The starting design is a nanobody that sits against helices and a neighbouring loop of its target, a small-conductance mechanosensitive channel from Alphaproteobacteria, possibly represented here by a single domain.

Target sequence: MIIPNGQAWGDVITNYSANPTRRVDFAFSIDYGDDIDKAMEVIRETLMADERVRPEPEIFMAVTAHGESSVDLTARVWVETGDYWAVYFAGLKNVKEAFDKNGISIPYPHRVNIAKKG

Starting nanobody: QVQLQESGGGLVQPGGSLRLSCAASGSISNIVKMGWYRQDPGKGRELVALIYARGRIYYAGSVKGRFTISRDNAKNTVYLEMSSLKPEDTAVYYCNALVKLETRYYRSFWGQGTQVTVSS

This is the structural model for those sequences.
């Protein structure tokens, strides 16, 4: 039985016949000149402020060096399956805005990745 | 600036109950979520329960069915009703609040902690 996401009822006990949670993978790039620890903290706080992001498992983050002038960051969070796309698109937007607010430079937006995942 | 004041910790026998309180004050109009964490000496801090501003609640599996989190919006206070306490629940319990200070700018605030000891 498939129950539409977004119909969270406080008094309804439901049995999910498919995976009830799903991992959302984010990739971000920053300039080498940026403070990596600051960027990771900005990502963590921004993504974990979304109530659709499950508090456990804890967010996974890792740095992967890529290219001569950029650092690639990955973040993985868990959501209820029906919230997957909403969290993915909100996370991309919110983190970009949070980087702007916190003075973190993004060398090139990943517009193709957003479209391919949508 | 947000301050969190915890109370209600203490010594209790196995099977007993306690009620923890966490009163929030200061710039509290934009609290995103509040909740409780606990920590034994030499161990990592463990999430216990969260309540979000819009009312969504989360419990760690180890406490689900025994603990109840609630919020009194008029007092800006979050409660943790702990029942059927076990020696494994012995820990310092910390209140936490995530506050939205500006658009896309969040800060986490912590209380001082309150000791809960379930005697053996």
């Amino acid at each position: 039985m498939i129950i539409p996401n977004g119909q969270a009822w406080g008094d309804v006990i439901t049995n999910y016949s498919a995976n009830p949670t799903r991992r959302v993978d984010f990739a971000f790039s920053i300039d080498y000149g940026d403070d990596i620890d600051k960027a990771m903290e900005v990502i963590r706080e921004t993504l974990m402020a979304d109530e659709r992001v499950r508090p456990e498992p804890e967010i996974f983050m890792a740095v992967t060096a890529h290219g001569e002038s950029s650092v690639d960051l990955t973040a993985r969070v868990w959501v209820e399956t029906g919230d997957y796309w909403a969290v993915y698109f909100a996370g991309l937007k919110n983190v970009k805005e949070a980087f702007d607010k916190n003075g973190i430079s993004i060398p090139y937006p990943h517009r193709v990745n957003i479209a391919k995942k949508g | 600036q947000v301050q969190l004041q915890e109370s209600g910790g203490g010594l209790v026998q196995p099977g007993g109950s306690l009620r923890l309180s966490c009163a929030a004050s200061g710039s509290i109009s934009n609290i995103v979520k509040m909740g409780w964490y606990r920590q034994d000496p030499g161990k990592g801090r463990e999430l216990v329960a969260l309540i979000y501003a819009r009312g969504r609640i989360y419990y760690a599996g180890s406490v689900k069915g025994r603990f109840t989190i609630s919020r009194d919006n008029a007092k800006n206070t979050v409660y943790l009703e702990m029942s059927s306490l076990k020696p494994e629940d012995t820990a310092v319990y910390y209140c936490n609040a995530l506050v939205k200070l500006e658009t896309r700018y969040y800060r986490s605030f912590w209380g001082q902690g309150t000791q809960v000891t379930v005697s053996s």

The binder's CDR2 and framework residue L47 cover the target loop bearing E51, P55 and E56. CDR1 meets target M48 and A49 at the end of a helix, while CDR3 reaches from that helix to another carrying target A98 and K101. All structures here are computed, and each reported effect rests on a prediction about the interface rather than a measurement. Mutations always refer to the binder, and each round is compared with the parent sequence, the best design up to that point.

Round 1 makes R54H, replacing a CDR2 arginine that forms a salt bridge with target E51. If the binder takes on this mutation, its engagement with the target will likely be impaired, so the parent sequence stands. The variant cannot be placed reliably. Histidine, rigid and mostly uncharged, may be a poor partner for that glutamate.

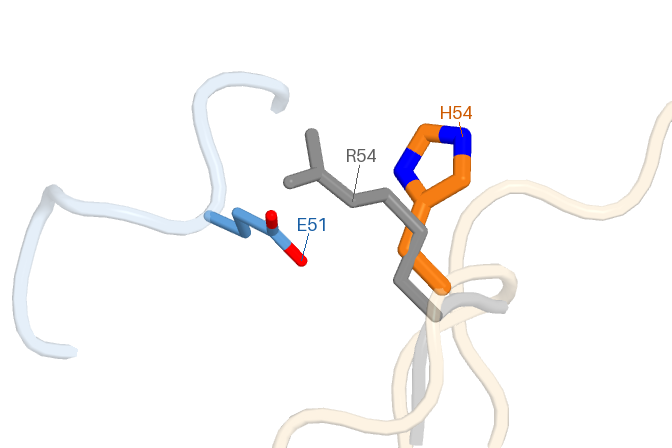
R54H beside target E51, with the old side chain gray, the new one orange and the target blue. These views use one predicted model apiece and draw its polar contacts as dashes; the discussion ignores those that don't recur across predictions.

Round 2 combines R54Q, R104Y and Y106R. Binder R54 pairs with target E51, and binder Y106 rests on target T46 and A49. Binder R104 touches target N94 and A98 and pairs with E97, but lies near the target's similarly charged K93. This trio is flagged as probably far looser than the parent sequence and is dropped. No dependable pose emerges, and the blame cannot be assigned to one mutation.

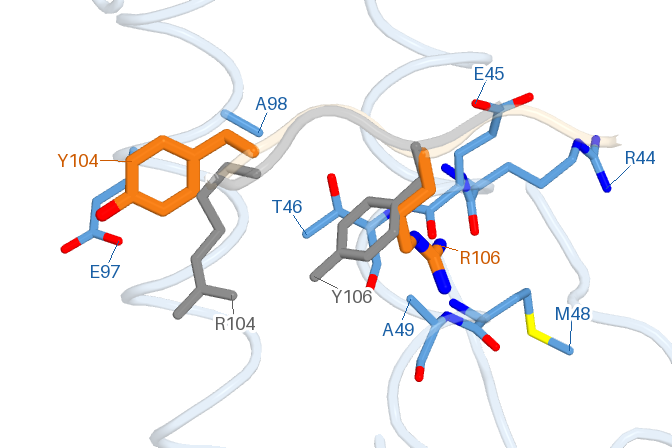
R104Y and Y106R, overlaid on the parent's pose, with target R44, E45, T46, M48, A49, E97 and A98.

Round 3 tries K33I, E102D and R107Y. Binder K33 hydrogen bonds to the backbone of target M48, E102 pairs with target K101, and R107 grazes target E45. The resulting binder is predicted to engage less tightly, and is set aside. Its placement is uncertain, though isoleucine cannot supply lysine's hydrogen bond and aspartate has less reach than glutamate.

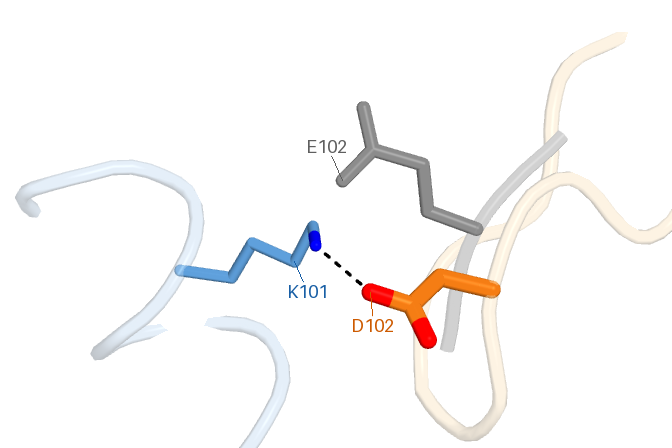
E102D beside target K101.

Round 4 brings V32I, R54S and R104G. Binder V32 rests on target A49, while the arginines form salt bridges with target E51 and E97. With these mutations, engagement will likely be enhanced, and the variant becomes the parent sequence.

Binder I32 only brushes target A49, S54 hydrogen bonds to target E51, and G104 grazes target K101, which loses its salt bridge to binder E102. These sparser contacts do not explain the gain. Removing a positive charge near target K93 may help, but no mutation is tested alone.

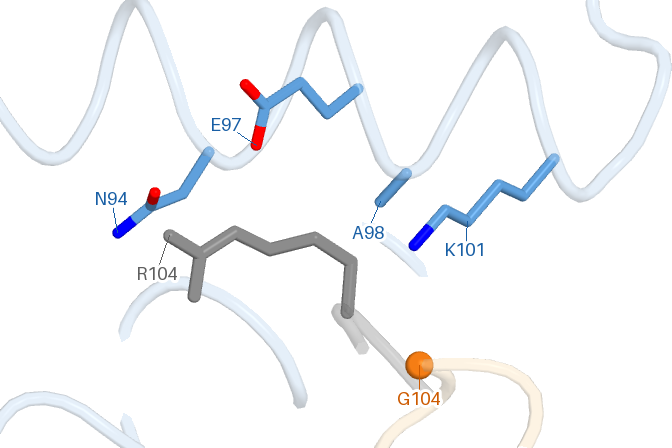
R104G with target N94, E97, A98 and K101.

Round 5 introduces Y52K, Y58P and L98V. Binder Y52 lies against target E51, Y58 against target P55 and E56, and L98 against target A49. The set is probably much looser than the parent sequence and is discarded. There is no trustworthy pose, but losing both CDR2 rings could leave the target loop poorly covered, and proline may distort the binder's strand.

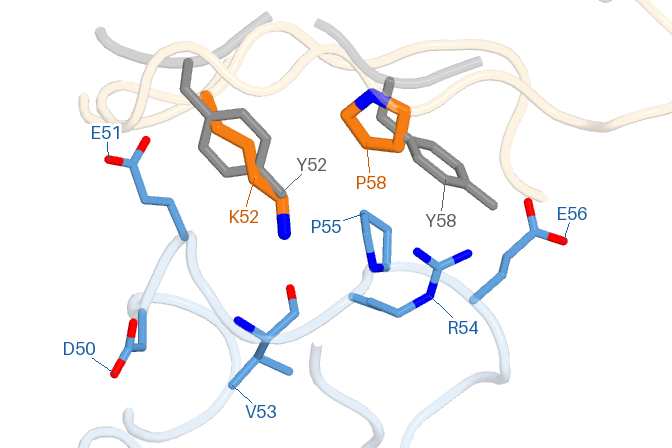
Y52K and Y58P, overlaid on the parent's pose, with target D50, E51, V53, R54, P55 and E56.

Round 6 makes Y52N alone, changing the ring that lies against target E51. The binder bearing it is expected to engage far less tightly, so the tyrosine stays. Although the new contacts are unresolved, this single mutation suggests that a small amide cannot replace the ring's broad packing surface.

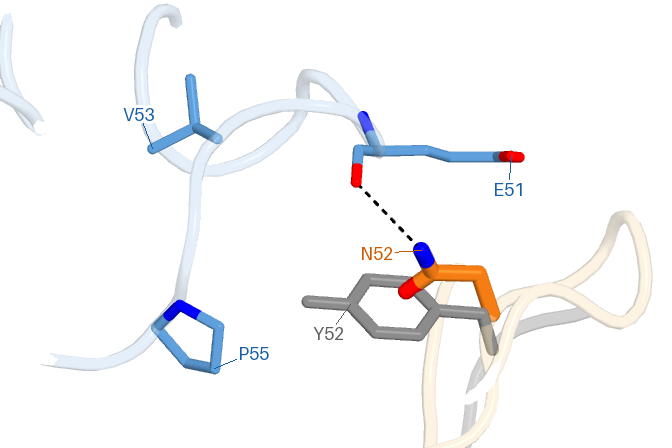
Y52N with target E51, V53 and P55.

Round 7 tests M34S, A53S and T103D. Binder M34 and A53 have no consistent contact with the target, and T103 just reaches target K101. Engagement will likely be preserved, and the parent sequence is kept. Binder D103 settles against target K101, but bringing these opposite charges together yields no evident net benefit in this combination.

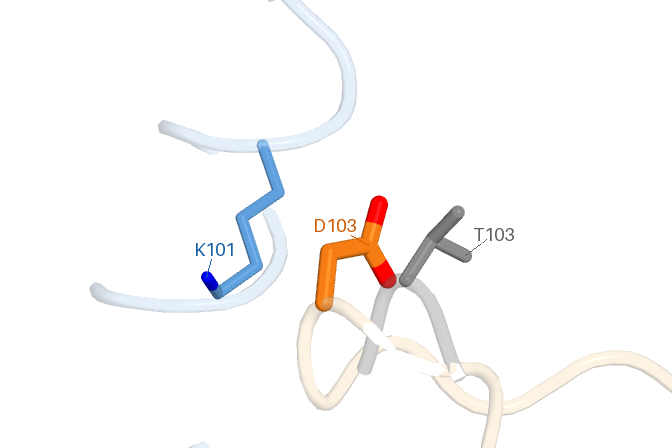
T103D beside target K101.

Round 8 makes Y58Q, replacing the tyrosine that covers target P55 and E56. This mutation is flagged as probably far looser than the parent sequence and is left behind. No reliable pose is found. Aromatic rings often stack well on proline, and losing that contact may be costly when nothing else changes.

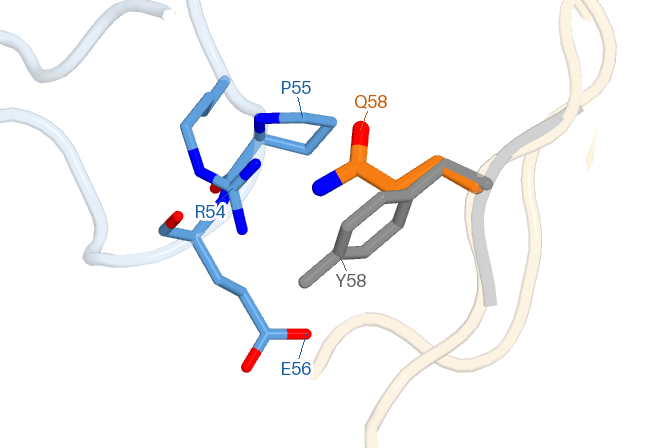
Y58Q, overlaid on the parent's pose, with target R54, P55 and E56.

Round 9 joins Y52D, Y105H and Y106W. Binder Y52 contacts target E51, Y105 meets target N102, and Y106 spans target E45, T46 and A49. This binder is predicted to engage much less tightly and is not retained. Its pose is unclear. Aspartate at binder position 52 both removes the ring and may repel target E51, although the CDR3 mutations could also contribute.

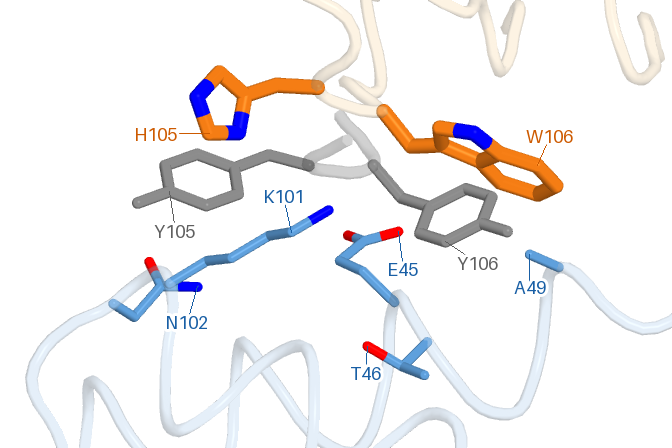
Y106W and Y105H, overlaid on the parent's pose, with target E45, T46, A49, K101 and N102.

Round 10 applies L50Y, Y58T and Y106F. Binder L50 and Y58 share target P55, while Y106 lies along the helix at target E45, T46 and A49. If the binder takes on all three, engagement will likely be severely impaired, so none is kept. Without a dependable pose, disturbed packing around target P55 is only a plausible explanation.

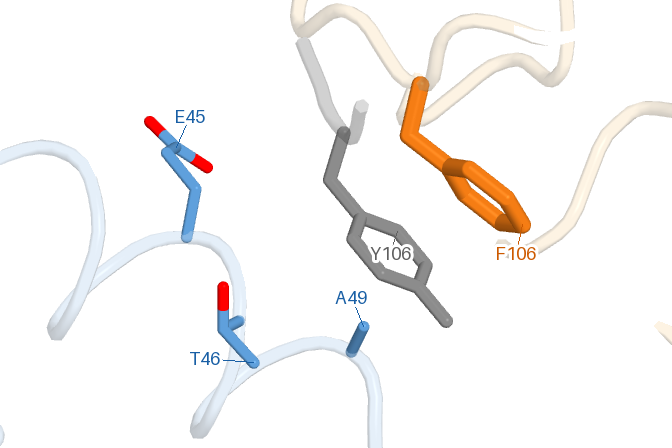
Y106F, overlaid on the parent's pose, with target E45, T46 and A49.

Round 11 exchanges three tyrosines through Y58N, Y105L and Y106N. The first covers target P55 and E56, the second target N102, and the third target E45, T46 and A49. The variant is probably indistinguishable from the parent sequence, which remains in place.

Binder N58 still meets target P55, L105 moves onto target K101, and N106 skims target E45 and A49. Elsewhere, binder I32 gains packing with target A49, and binder L98 and the S108 backbone gain contacts with target E45. These adjustments may offset losing the ring at binder position 58, which is evidently dispensable in some settings.

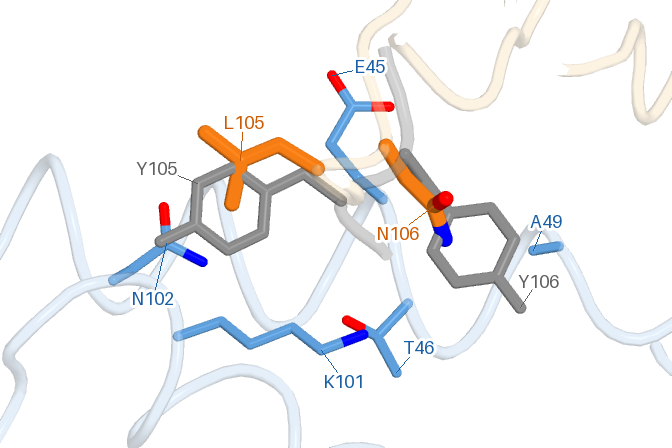
Y105L and Y106N with target E45, T46, A49, K101 and N102.

Round 12 makes R56E, reversing the charge of a CDR2 residue that hydrogen bonds to the backbone of target E51. The binder bearing it is modelled as engaging less tightly, so arginine stays. Binder E56 hardly reaches target E51, although I32 and L98 gain packing on the target helix. Glutamate cannot donate the lost hydrogen bond and is probably repelled by this acidic loop.

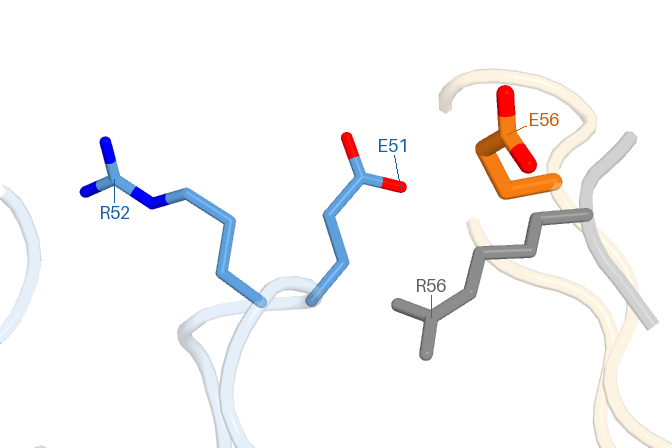
R56E with target E51 and R52.

Round 13 tries S108L, at a CDR3 serine that hydrogen bonds to target E45. Engagement will likely be unchanged, and the mutation is not adopted. Leucine lies against target E45 and bonds to it through the binder backbone, while binder I32 and L98 gain helix contacts. Since the backbone can supply a hydrogen bond, the serine hydroxyl appears replaceable.

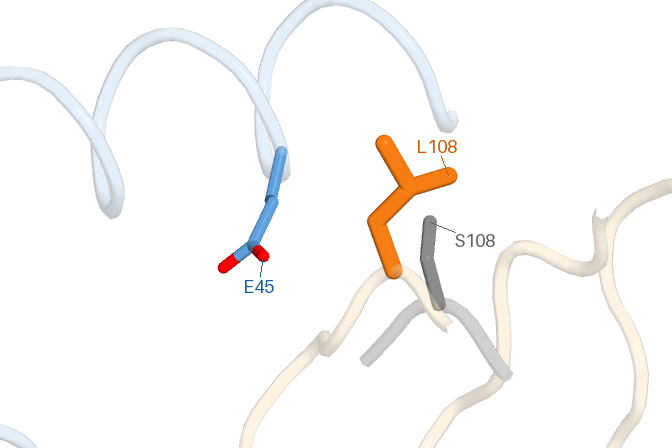
S108L beside target E45.

Round 14 makes K33Y in CDR1, where lysine hydrogen bonds to the backbone of target M48. This mutation is flagged as probably tighter and enters the parent sequence. Tyrosine now leans on target M48, binder I32 gains packing with target A49, and binder L98 with target E45 and M48. A ring against the nonpolar methionine may be worth more than the original hydrogen bond.

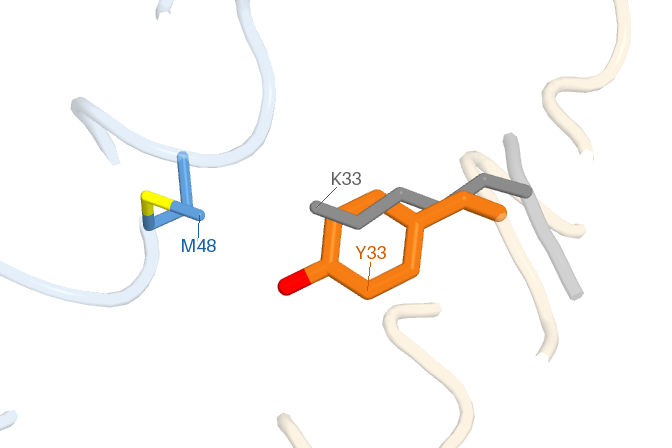
K33Y beside target M48.

Round 15 combines M34S, Y105L and Y106P. Binder M34 makes no lasting target contact, Y105 rests on target K101 and hydrogen bonds to its backbone, and Y106 covers target E45 and A49. This binder is predicted to engage more tightly and becomes the parent sequence.

Binder L105 fits against target A98 and K101, P106 keeps the contacts with target E45 and A49, and S34 stays off the interface. Compact nonpolar residues may seat CDR3 better. M34S and Y105L each appear in earlier neutral combinations, which hints at a role for proline without isolating it.

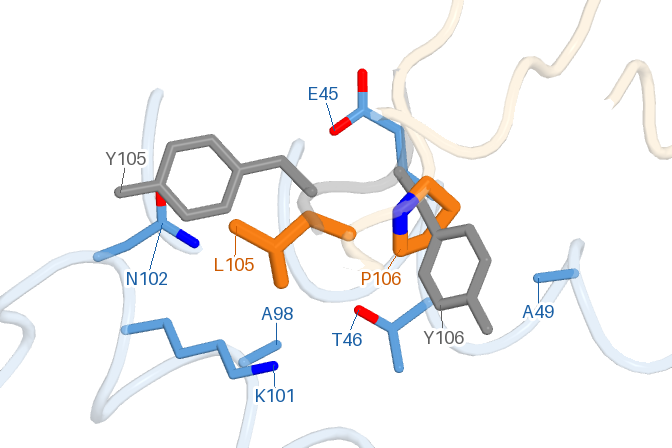
Y106P and Y105L with target E45, T46, A49, A98, K101 and N102.

Round 16 tests Y33K, S34T and I57T. Binder Y33 leans on target M48, while S34 and I57 make no consistent target contact. With these mutations, engagement will likely be greatly impaired, and the parent sequence stands. Binder K33 regains its bond to the target backbone, but L98 loses its packing with target E45 and M48, and binder R56 loses a salt bridge to target E51. Losing the ring is a likely cause, given round 14, though the threonines may act indirectly.

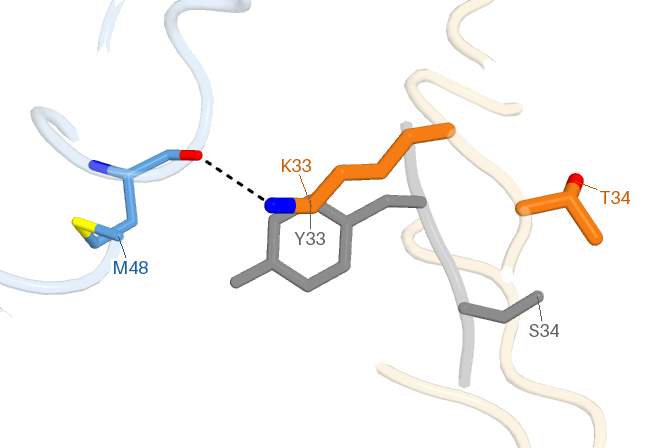
Y33K and S34T with target M48.

The best design overall comes from round 15. It carries V32I, K33Y, M34S, R54S, R104G, Y105L and Y106P, and is predicted to engage far better than the start, with a confidently modelled interface.

Final nanobody: QVQLQESGGGLVQPGGSLRLSCAASGSISNIIYSGWYRQDPGKGRELVALIYASGRIYYAGSVKGRFTISRDNAKNTVYLEMSSLKPEDTAVYYCNALVKLETGLPRSFWGQGTQVTVSS

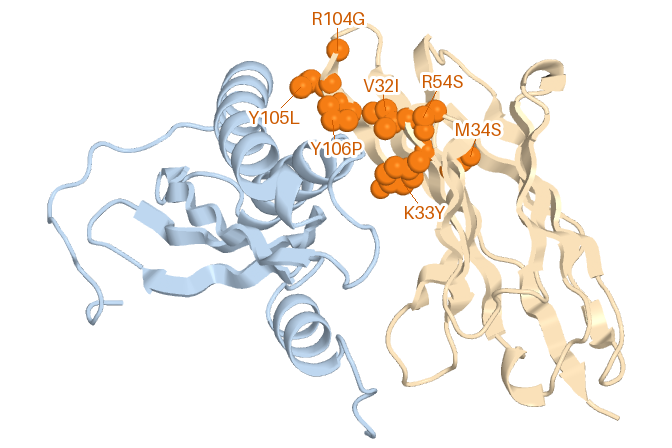
The whole final complex, with the target pale blue, the binder pale orange and side chains that differ from the start as orange spheres.

At the target loop, the predictions favor tyrosine at binder position 52 against target E51, supported by arginine at 56, with serine accepted at 54. Binder L47, L50 and Y58 cover target P55, and loss of that last ring is tolerated only alongside CDR3 mutations.

Along the helices, they favor tyrosine at binder position 33 against target M48, the one gain traced to a single mutation. Nonpolar binder residues I32, L98 and P106 gather around target A49, and binder L105 meets target A98 and K101, next to a glycine at binder position 104. Target E45 takes a salt bridge from binder R107 and a backbone hydrogen bond from position 108, where serine or leucine serves. The predictions argue against small or charged replacements for binder Y52, histidine at 54, glutamate at 56, glutamine alone at 58 and a return to lysine at 33.